# Mutating an antibody Fv against ComEA

The target is ComEA from Pseudomonadota, a competence protein involved in DNA uptake.

Target sequence, possibly a single domain: MININTADAATLAAGLQGVGVARAEEIIRYREAYGVFSSPDELTDVKGIGQATLDRNRAVITLE

Starting antibody Fv: VH: QVQLVQSEAEVKKPGSSVKVSCKASGGDFRVRRLSWVRQAPGQGLEWMGGIKVRRGTTNYAQKFQGRVTITADKSTSTAYMELSSLRSEDTAVYYCARRVLIEGPDSSSVEEYWGQGTLVTVSS VL: DIQMTQSPSSLSASVGDRVTITCRASQSIGNSLNWYQQKPGKAPKLLIYAASTLQSGVPSRFSGSGSGTDFTLTISSLQPEDFATYYCQQLYSGRLTFGQGTKVEIK

Co-folded model of the target and the binder:
Amino acid sequence: MININTADAATLAAGLQGVGVARAEEIIRYREAYGVFSSPDELTDVKGIGQATLDRNRAVITLE
Amino acid sequence: QVQLVQSEAEVKKPGSSVKVSCKASGGDFRVRRLSWVRQAPGQGLEWMGGIKVRRGTTNYAQKFQGRVTITADKSTSTAYMELSSLRSEDTAVYYCARRVLIEGPDSSSVEEYWGQGTLVTVSS
Amino acid sequence: DIQMTQSPSSLSASVGDRVTITCRASQSIGNSLNWYQQKPGKAPKLLIYAASTLQSGVPSRFSGSGSGTDFTLTISSLQPEDFATYYCQQLYSGRLTFGQGTKVEIK
Repeated sequence: MININTADAATLAAGLQGVGVARAEEIIRYREAYGVFSSPDELTDVKGIGQATLDRNRAVITLE
Repeated sequence: QVQLVQSEAEVKKPGSSVKVSCKASGGDFRVRRLSWVRQAPGQGLEWMGGIKVRRGTTNYAQKFQGRVTITADKSTSTAYMELSSLRSEDTAVYYCARRVLIEGPDSSSVEEYWGQGTLVTVSS
Repeated sequence: DIQMTQSPSSLSASVGDRVTITCRASQSIGNSLNWYQQKPGKAPKLLIYAASTLQSGVPSRFSGSGSGTDFTLTISSLQPEDFATYYCQQLYSGRLTFGQGTKVEIK
């Protein structure tokens, strides 16, 4: 399970398929700007993460 | 630039409600977090709640849970904060604040914009 | 809700002094901390986000440090325009909280 509200860029990039270091850093910038993610669906608000990437990773995503 | 323009000052009686508006111009309103923050005379800043506008997700400070409602109208780029059951201690300046990520070629940076404030006075 | 405690509540300092304001969170918040400056009659202004990242247009005499529970705002050489109240704010949880503020007065 990958906690998208606490994981660092290396953990996000290693754990999320289709997410490299650049995208992982955008996830972190998003949550630093807007606060914790309220749902996994909110990941598609991050630059460069689309629905397909979210759907591939749903099973490993946690918020807690 | 992004500008946040709030509705005019109001004088309210105890027990009534107030609805303050915050109109945003410039930038994508829908993806952003917008917060409402108040400040009573001579006091510190107090976060009341916020909304992530695209999905409509709201969070409220525990102190205001049940009395505050935050909404957004995407078509007019306007957020609203309604506070019910007003008391004299609700006399304050009410601010809206919007944070955005500004996407640059190599990285994103944070910008934050505040409205001018709306004085709400609760007196009998 | 996460409590944010600032110290001191107020201070007086001379132009050119180094000023340090601290902020303690009731639980670990990583680096999810903002610093704001507010002058009388004005809306707050973001100085620092992510604990240590200086906002664009903010003078380099302002710096932030810390992570976890203990955070510091430093003004390396206090200027007359730095007379203001400073607030920390966490955004680690969905329910944001401010510290109580620190009033900085110029002697």

The site centers on the helix from E25 to Y34 and the loop after it, with E42, D45 and K47 nearby. Binder residues carry H: (heavy chain) or L: (light chain) and are numbered sequentially along each chain, while unprefixed residues belong to the target. All structures and outcomes here are computed, not measured. Each mutant is built on, and compared with, the best design so far.

## H:R33F + H:V100T + H:L101Y

With these mutations, the complex is predicted to form less readily. Originally, H:R33 hydrogen-bonds to the Y34 backbone, H:V100 grazes Y34, and H:L101 lies against R29, A33 and Y34. Tyrosine may be too bulky for the leucine's place. The mutant cannot be placed reliably on the target, so any explanation is an inference from the old contacts.

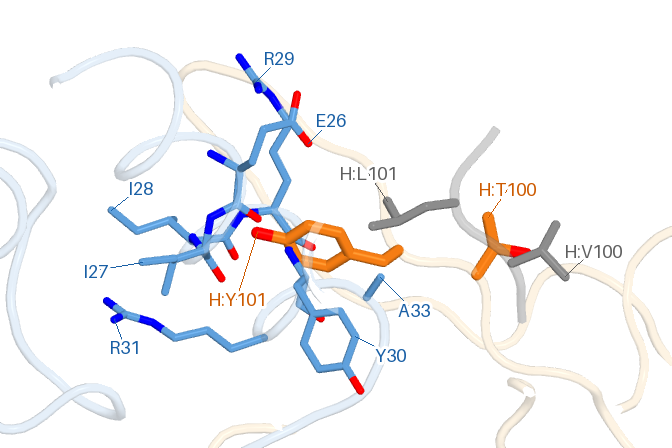
H:L101Y and H:V100T overlaid on the earlier pose near R29, Y30 and A33, with old side chains gray, new ones orange and target residues blue. These views use one predicted model apiece and draw its polar contacts as dashes; the text goes by what most predictions agree on, which may be fewer bonds.

## H:R33M + H:S107H + H:S108T

Modeling suggests that this mutant binds far more loosely. Methionine cannot replace the H:R33 hydrogen bond, and histidine adds bulk where H:S107 brushes E26 and R29. Threonine keeps the hydroxyl that H:S108 offers E26, but its methyl could misalign it. No dependable pose emerges to separate these possibilities.

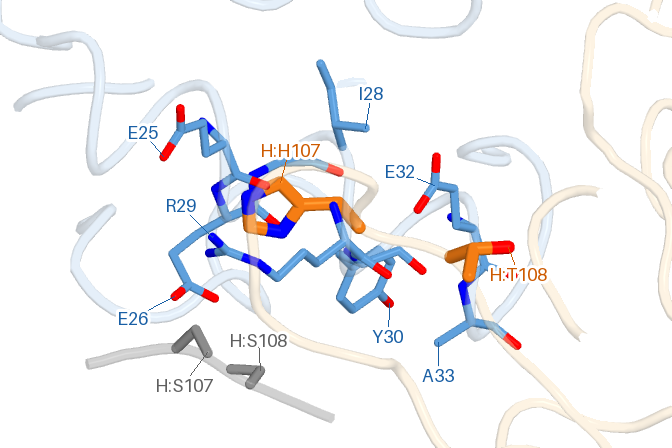
H:S107H and H:S108T overlaid on the earlier pose, near E26 and R29.

## H:R99T + H:S107R

This pair is predicted to lower affinity sharply, and its placement is uncertain. H:R99 rests against A33, which a short threonine may not reach. Arginine at H:107 could pair with E26, but it could equally be repelled by R29.

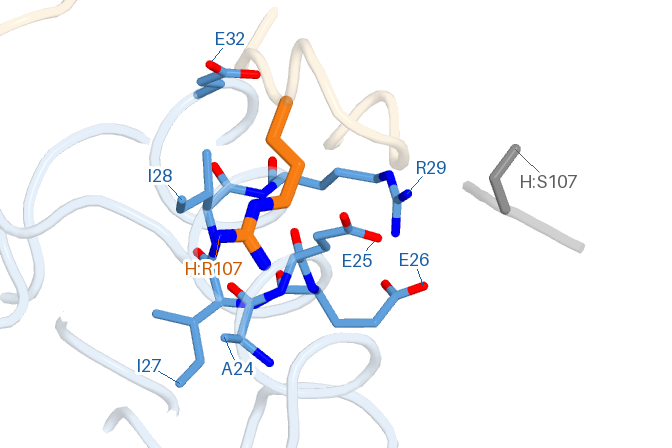
H:S107R overlaid on the earlier pose, near E25, E26 and R29.

## H:R54Q + H:S108E

The change seems to hurt predicted binding badly, leaving no trustworthy pose. Neutral glutamine cannot keep the salt bridge from H:R54 to D45, and glutamate puts a negative charge where H:S108 hydrogen-bonds to E26. Both plausibly work against an acidic surface.

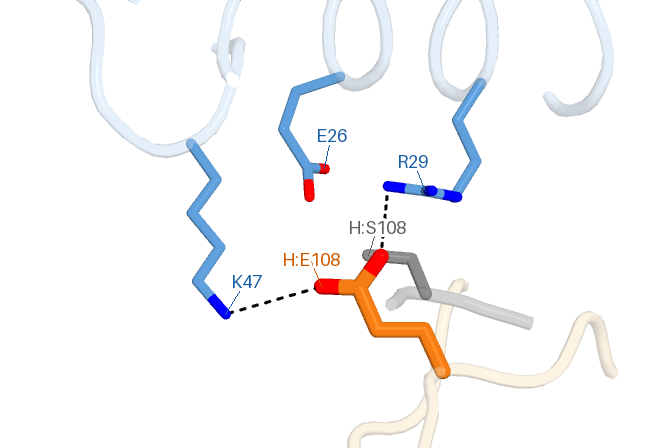
H:S108E with E26, R29 and K47.

## H:R55S + H:S108T

Under these mutations, predicted binding is far worse. H:R55 lies along D41 and E42, hydrogen-bonds to T44 and the D41 backbone, and forms a salt bridge with D45. Serine is probably too short to cover this patch. The pose is unresolved, however, and threonine may also disturb the bond to E26.

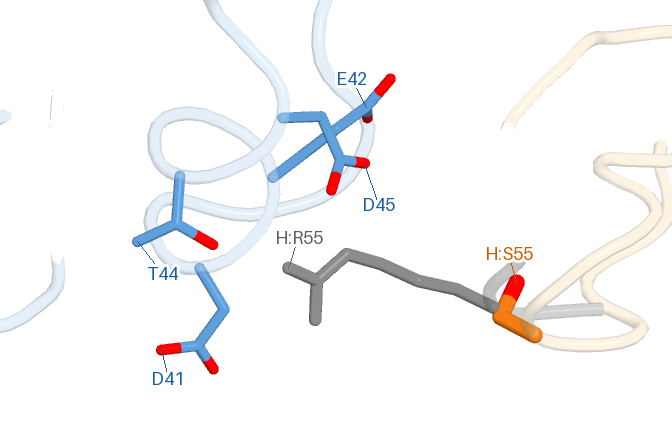
H:R55S overlaid on the earlier pose, near D41, E42, T44 and D45.

## H:L101I + L:L91V + L:Y92F

In predicted binding, this mutant is severely impaired and has no well-defined position. Isoleucine and valine branch closer to the backbone than leucine, which could spoil the fit of H:L101 on the helix and L:L91 on G35. L:Y92, which loses its hydroxyl, only skims T6 and V36 in the starting design.

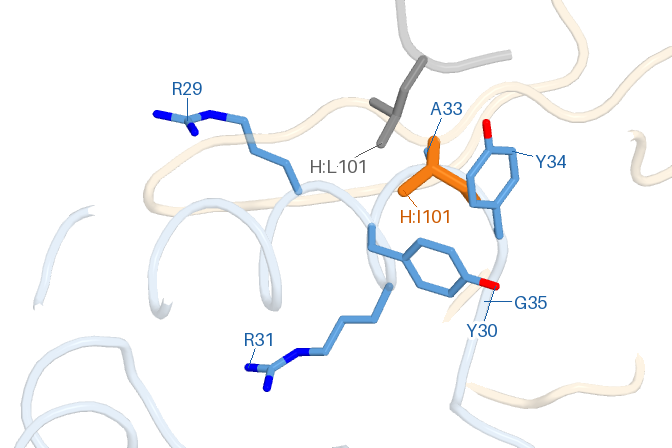
H:L101I overlaid on the earlier pose, near R29, A33 and Y34.

## H:R32Y + H:L101V + H:E103N

With this trio, the modeled complex forms much less readily. H:R32 hydrogen-bonds to Y34 and rests against it, while H:E103 lies against K47. Asparagine removes a negative charge beside that lysine, and valine shortens the hydrophobic contact at H:101. Without a credible pose, the loss cannot be assigned to any one mutation.

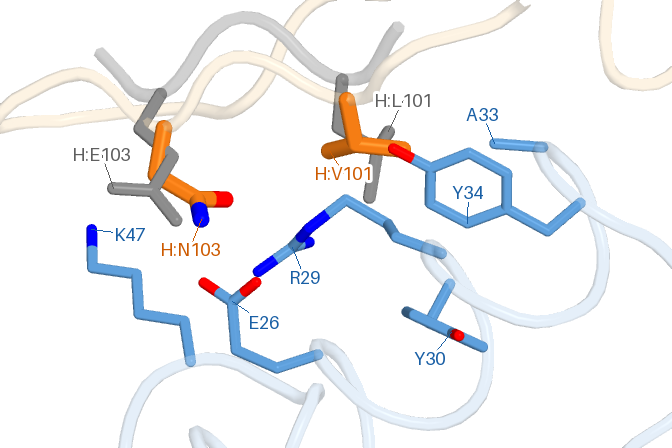
H:L101V and H:E103N with R29, A33, Y34 and K47.

## H:V31F + H:L101V

The model suggests that this pair loosens binding, and it does not settle on a pose. H:V31 has no lasting target contact to lose, so suspicion falls on valine failing to span R29, A33 and Y34. The bulky new phenylalanine could still disturb its own loop.

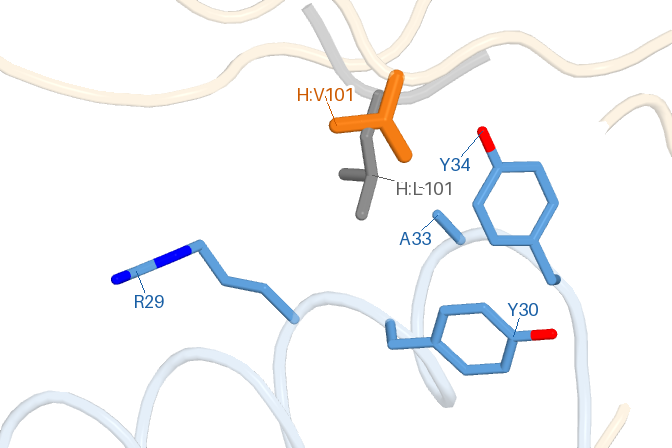
H:L101V with R29, Y30, A33 and Y34.

## H:V31H + H:R55T

This mutant is predicted to lower affinity. H:T55 keeps none of the arginine's contacts with D41, E42, T44 and D45, and H:K52 loses its hydrogen bond to the V36 backbone. H:H31 gains only glancing contact with Y34 and D45, apparently too little to compensate. As with serine, a short side chain at H:55 seems unable to reach the target.

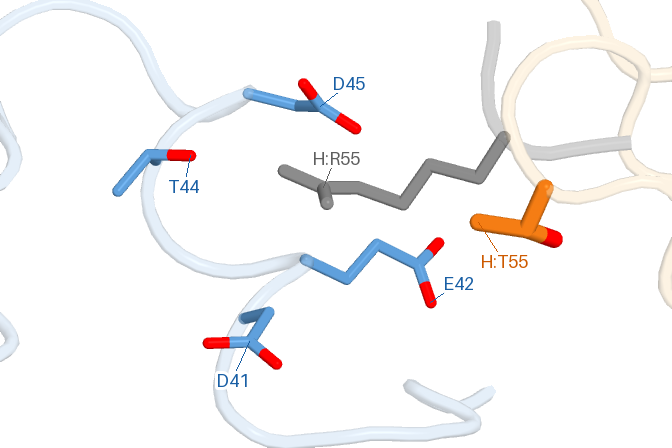
H:R55T with D41, E42, T44 and D45.

## H:L101G + H:S107F

The change seems to hurt modeled binding, and the pose is doubtful. Glycine removes the side chain that covers R29, A33 and Y34 and makes the loop more flexible. Phenylalanine brings a large nonpolar ring beside the charged E26 and R29, which may suit it poorly.

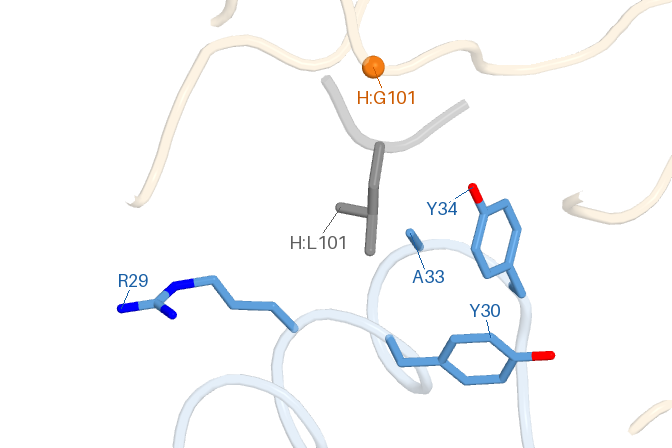
H:L101G overlaid on the earlier pose, near R29, A33 and Y34.

## H:S108D + L:G94N

Under this pair, binding is expected to be worse. Aspartate replaces a hydrogen-bond donor to E26 with a like charge. Asparagine adds a side chain where L:G94 just meets V36. Repulsion from E26 is a reasonable guess, though no reliable structure supports it.

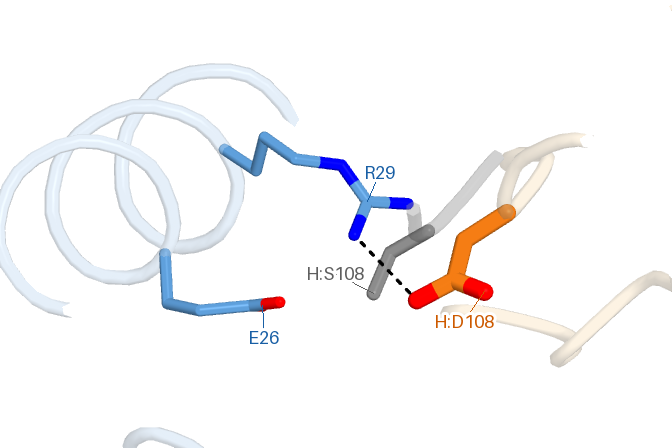
H:S108D with E26 and R29.

## H:R33I + H:K52Y

Predicted binding is heavily impaired, with no convincing placement. H:K52 forms a salt bridge with E42 and hydrogen-bonds to the V36 backbone. Tyrosine lacks its charge, and isoleucine cannot make the H:R33 bond to Y34, so the mutant probably loses neighboring anchors together.

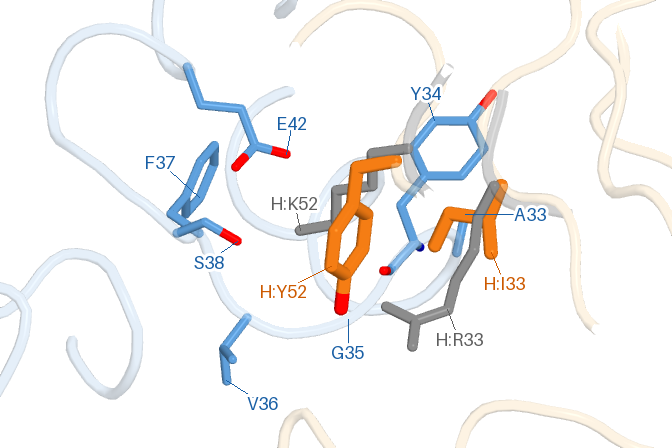
H:K52Y and H:R33I overlaid on the earlier pose, near Y34, V36 and E42.

## H:R33F + H:L34I

With these mutations, the complex is predicted to form more readily, and the mutant becomes the best design so far. H:F33 gives up the arginine's hydrogen bond but still lies against Y34, a natural partner for an aromatic ring. Neither leucine nor isoleucine at H:34 holds a target contact, so any effect there is probably indirect.

The pose shifts. H:K52 now touches G35 and hydrogen-bonds to its backbone, and H:R99 moves its packing from A33 to Y34. H:V110 leaves A33, and L:N31 loses its bond to E32. H:R33F also appears in the first mutant, so its value may depend on the mutations that accompany it.

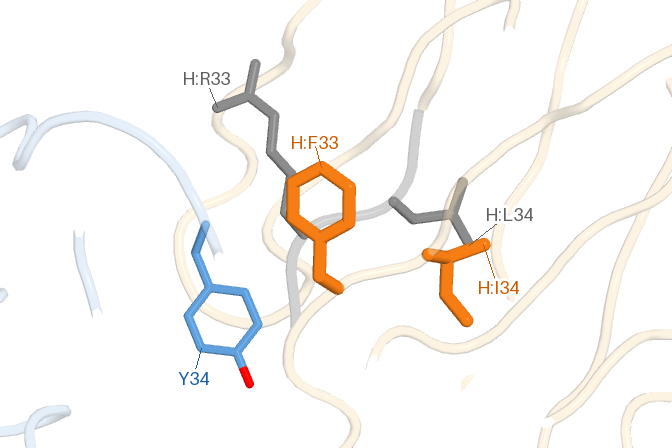
H:R33F and H:L34I with Y34.

## H:R54K + H:R55P + H:R99L

Modeling suggests much looser binding and yields no secure pose. H:R54 and H:R55 both form salt bridges with D45. Lysine keeps the charge with less reach, while proline removes it and constrains the loop. Leucine also cannot reproduce the hydrogen bond that H:R99 now makes to the A33 backbone.

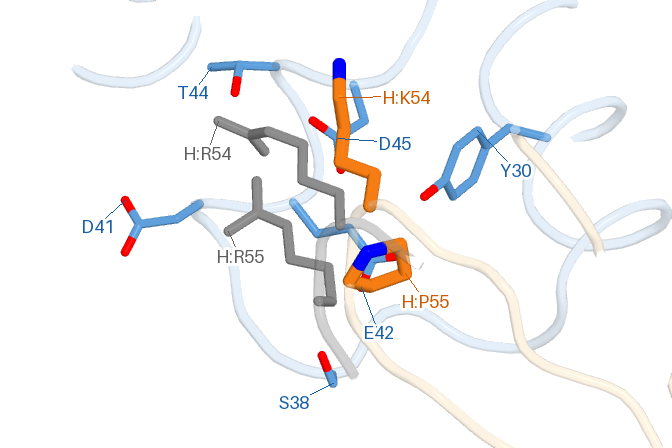
H:R55P and H:R54K overlaid on the earlier pose, near D41, E42 and D45.

## H:R54K + H:L101W + L:G94K

This mutant is predicted to lower affinity greatly, and where it sits is unclear. Tryptophan may crowd R29, against which H:L101 rests, and lysine may bridge to D45 less well than arginine. L:G94 now shares a backbone hydrogen bond with E32, in a geometry that may favor glycine.

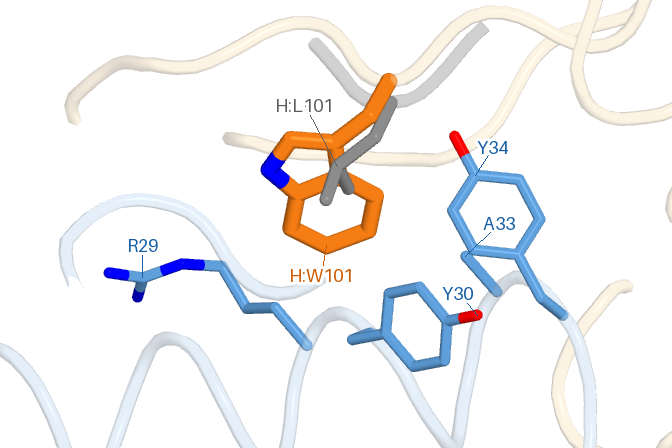
H:L101W overlaid on the earlier pose, near R29, Y30, A33 and Y34.

## H:R55Y + H:V100E + L:L96W

The change seems to help predicted binding, making this the best design so far. H:Y55 gives up the bonds to D45 and the D41 backbone but lays its ring against S38 and E42. This suggests that H:55 can do without a charge if it is large enough to reach the surface. L:W96 reaches E32, where leucine had no stable contact, while H:E100 only grazes Y34, as valine did.

The pose shifts again. H:F33 adds contact with G35, H:R99 hydrogen-bonds to the E32 backbone, and H:K52 gains a bond to the Y34 backbone while losing its packing on Y34, G35 and E42. The two new rings are plausible contributors, but neither is tested alone.

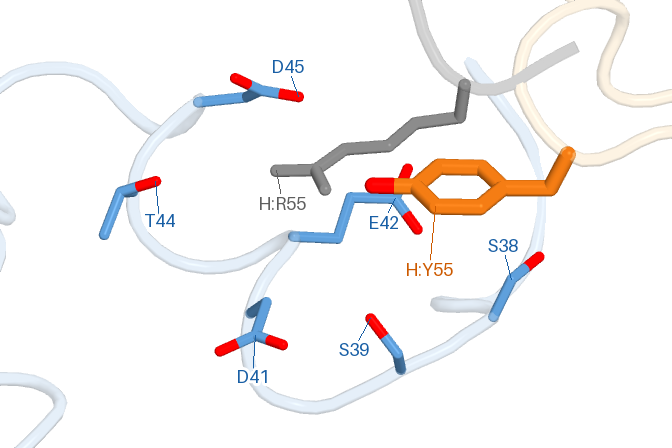
H:R55Y with S38, D41, E42 and D45.

## H:R32A + L:Y92F

Under this pair, predicted binding is better, and both mutations are kept. By now H:R32 only brushes Y34, so alanine, which has no lasting contact, gives up little. L:F92 stays against T6 but loses the tyrosine's hydrogen bond to its backbone. Elsewhere, L:N31 gains a hydrogen bond to E25. These contacts do not fully explain the gain, and L:Y92F also occurs in an earlier mutant that fared badly.

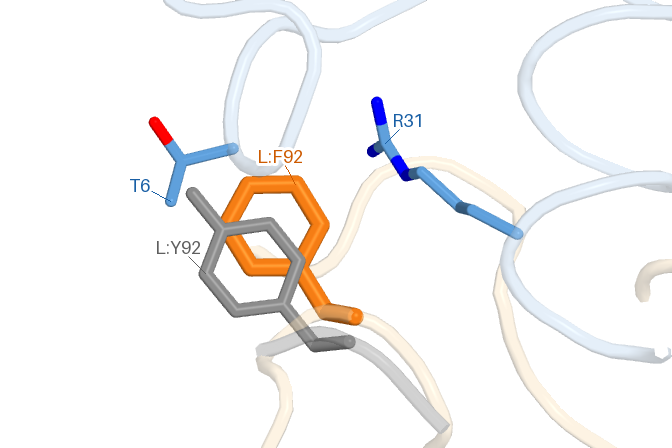
L:Y92F with T6 and R31.

## The final design

The best design overall carries H:R32A + H:R33F + H:L34I + H:R55Y + H:V100E + L:Y92F + L:L96W. It is predicted to bind far better than the starting design, and its interface is modeled with confidence.

Final sequence: VH: QVQLVQSEAEVKKPGSSVKVSCKASGGDFRVAFISWVRQAPGQGLEWMGGIKVRYGTTNYAQKFQGRVTITADKSTSTAYMELSSLRSEDTAVYYCARRELIEGPDSSSVEEYWGQGTLVTVSS VL: DIQMTQSPSSLSASVGDRVTITCRASQSIGNSLNWYQQKPGKAPKLLIYAASTLQSGVPSRFSGSGSGTDFTLTISSLQPEDFATYYCQQLFSGRWTFGQGTKVEIK

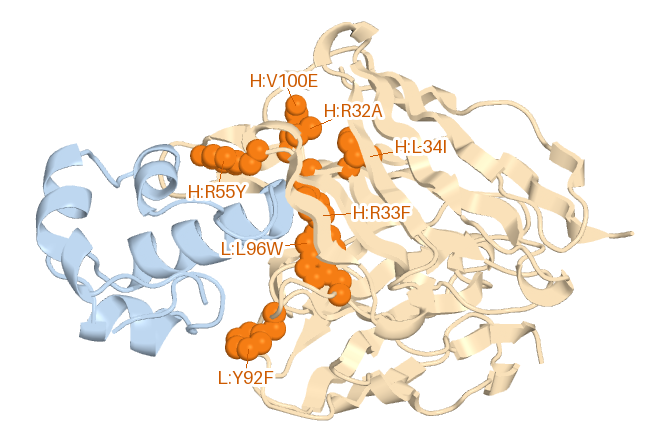
The whole final complex, with the target pale blue, the binder pale orange and side chains that differ from the start as orange spheres.

## What the predictions favor against ComEA

The predictions favor hydrophobic cover for the end of the target's helix. H:L101 lies across R29, Y30, A33 and Y34, and every mutant that replaces it, whether with something smaller, larger or differently branched, fares worse. Aromatic rings suit the surrounding surface: H:F33 on Y34 and G35, H:Y55 on S38 and E42, L:F92 on T6, and L:W96 beside L:L91 on E32.

Around this core, they favor long, positive side chains at selected positions. H:K52 pairs with E42 and bonds to the backbone of Y34 and G35, H:R54 pairs with D45, and H:R99 bonds to the E32 backbone. Small polar residues complete the edge, with H:S108 bonding to E26, H:T57 to S38, L:S32 to E32, and L:N31 to E25 and R29. H:E103 stays against K47.

The changes to avoid appear to be acids or extra bulk at H:108, large residues at H:107, short side chains at H:55, and replacements for H:K52, H:R54, H:R99 or L:G94. Every mutant combines several mutations, so these preferences are inferred from recurring patterns and the modeled contacts.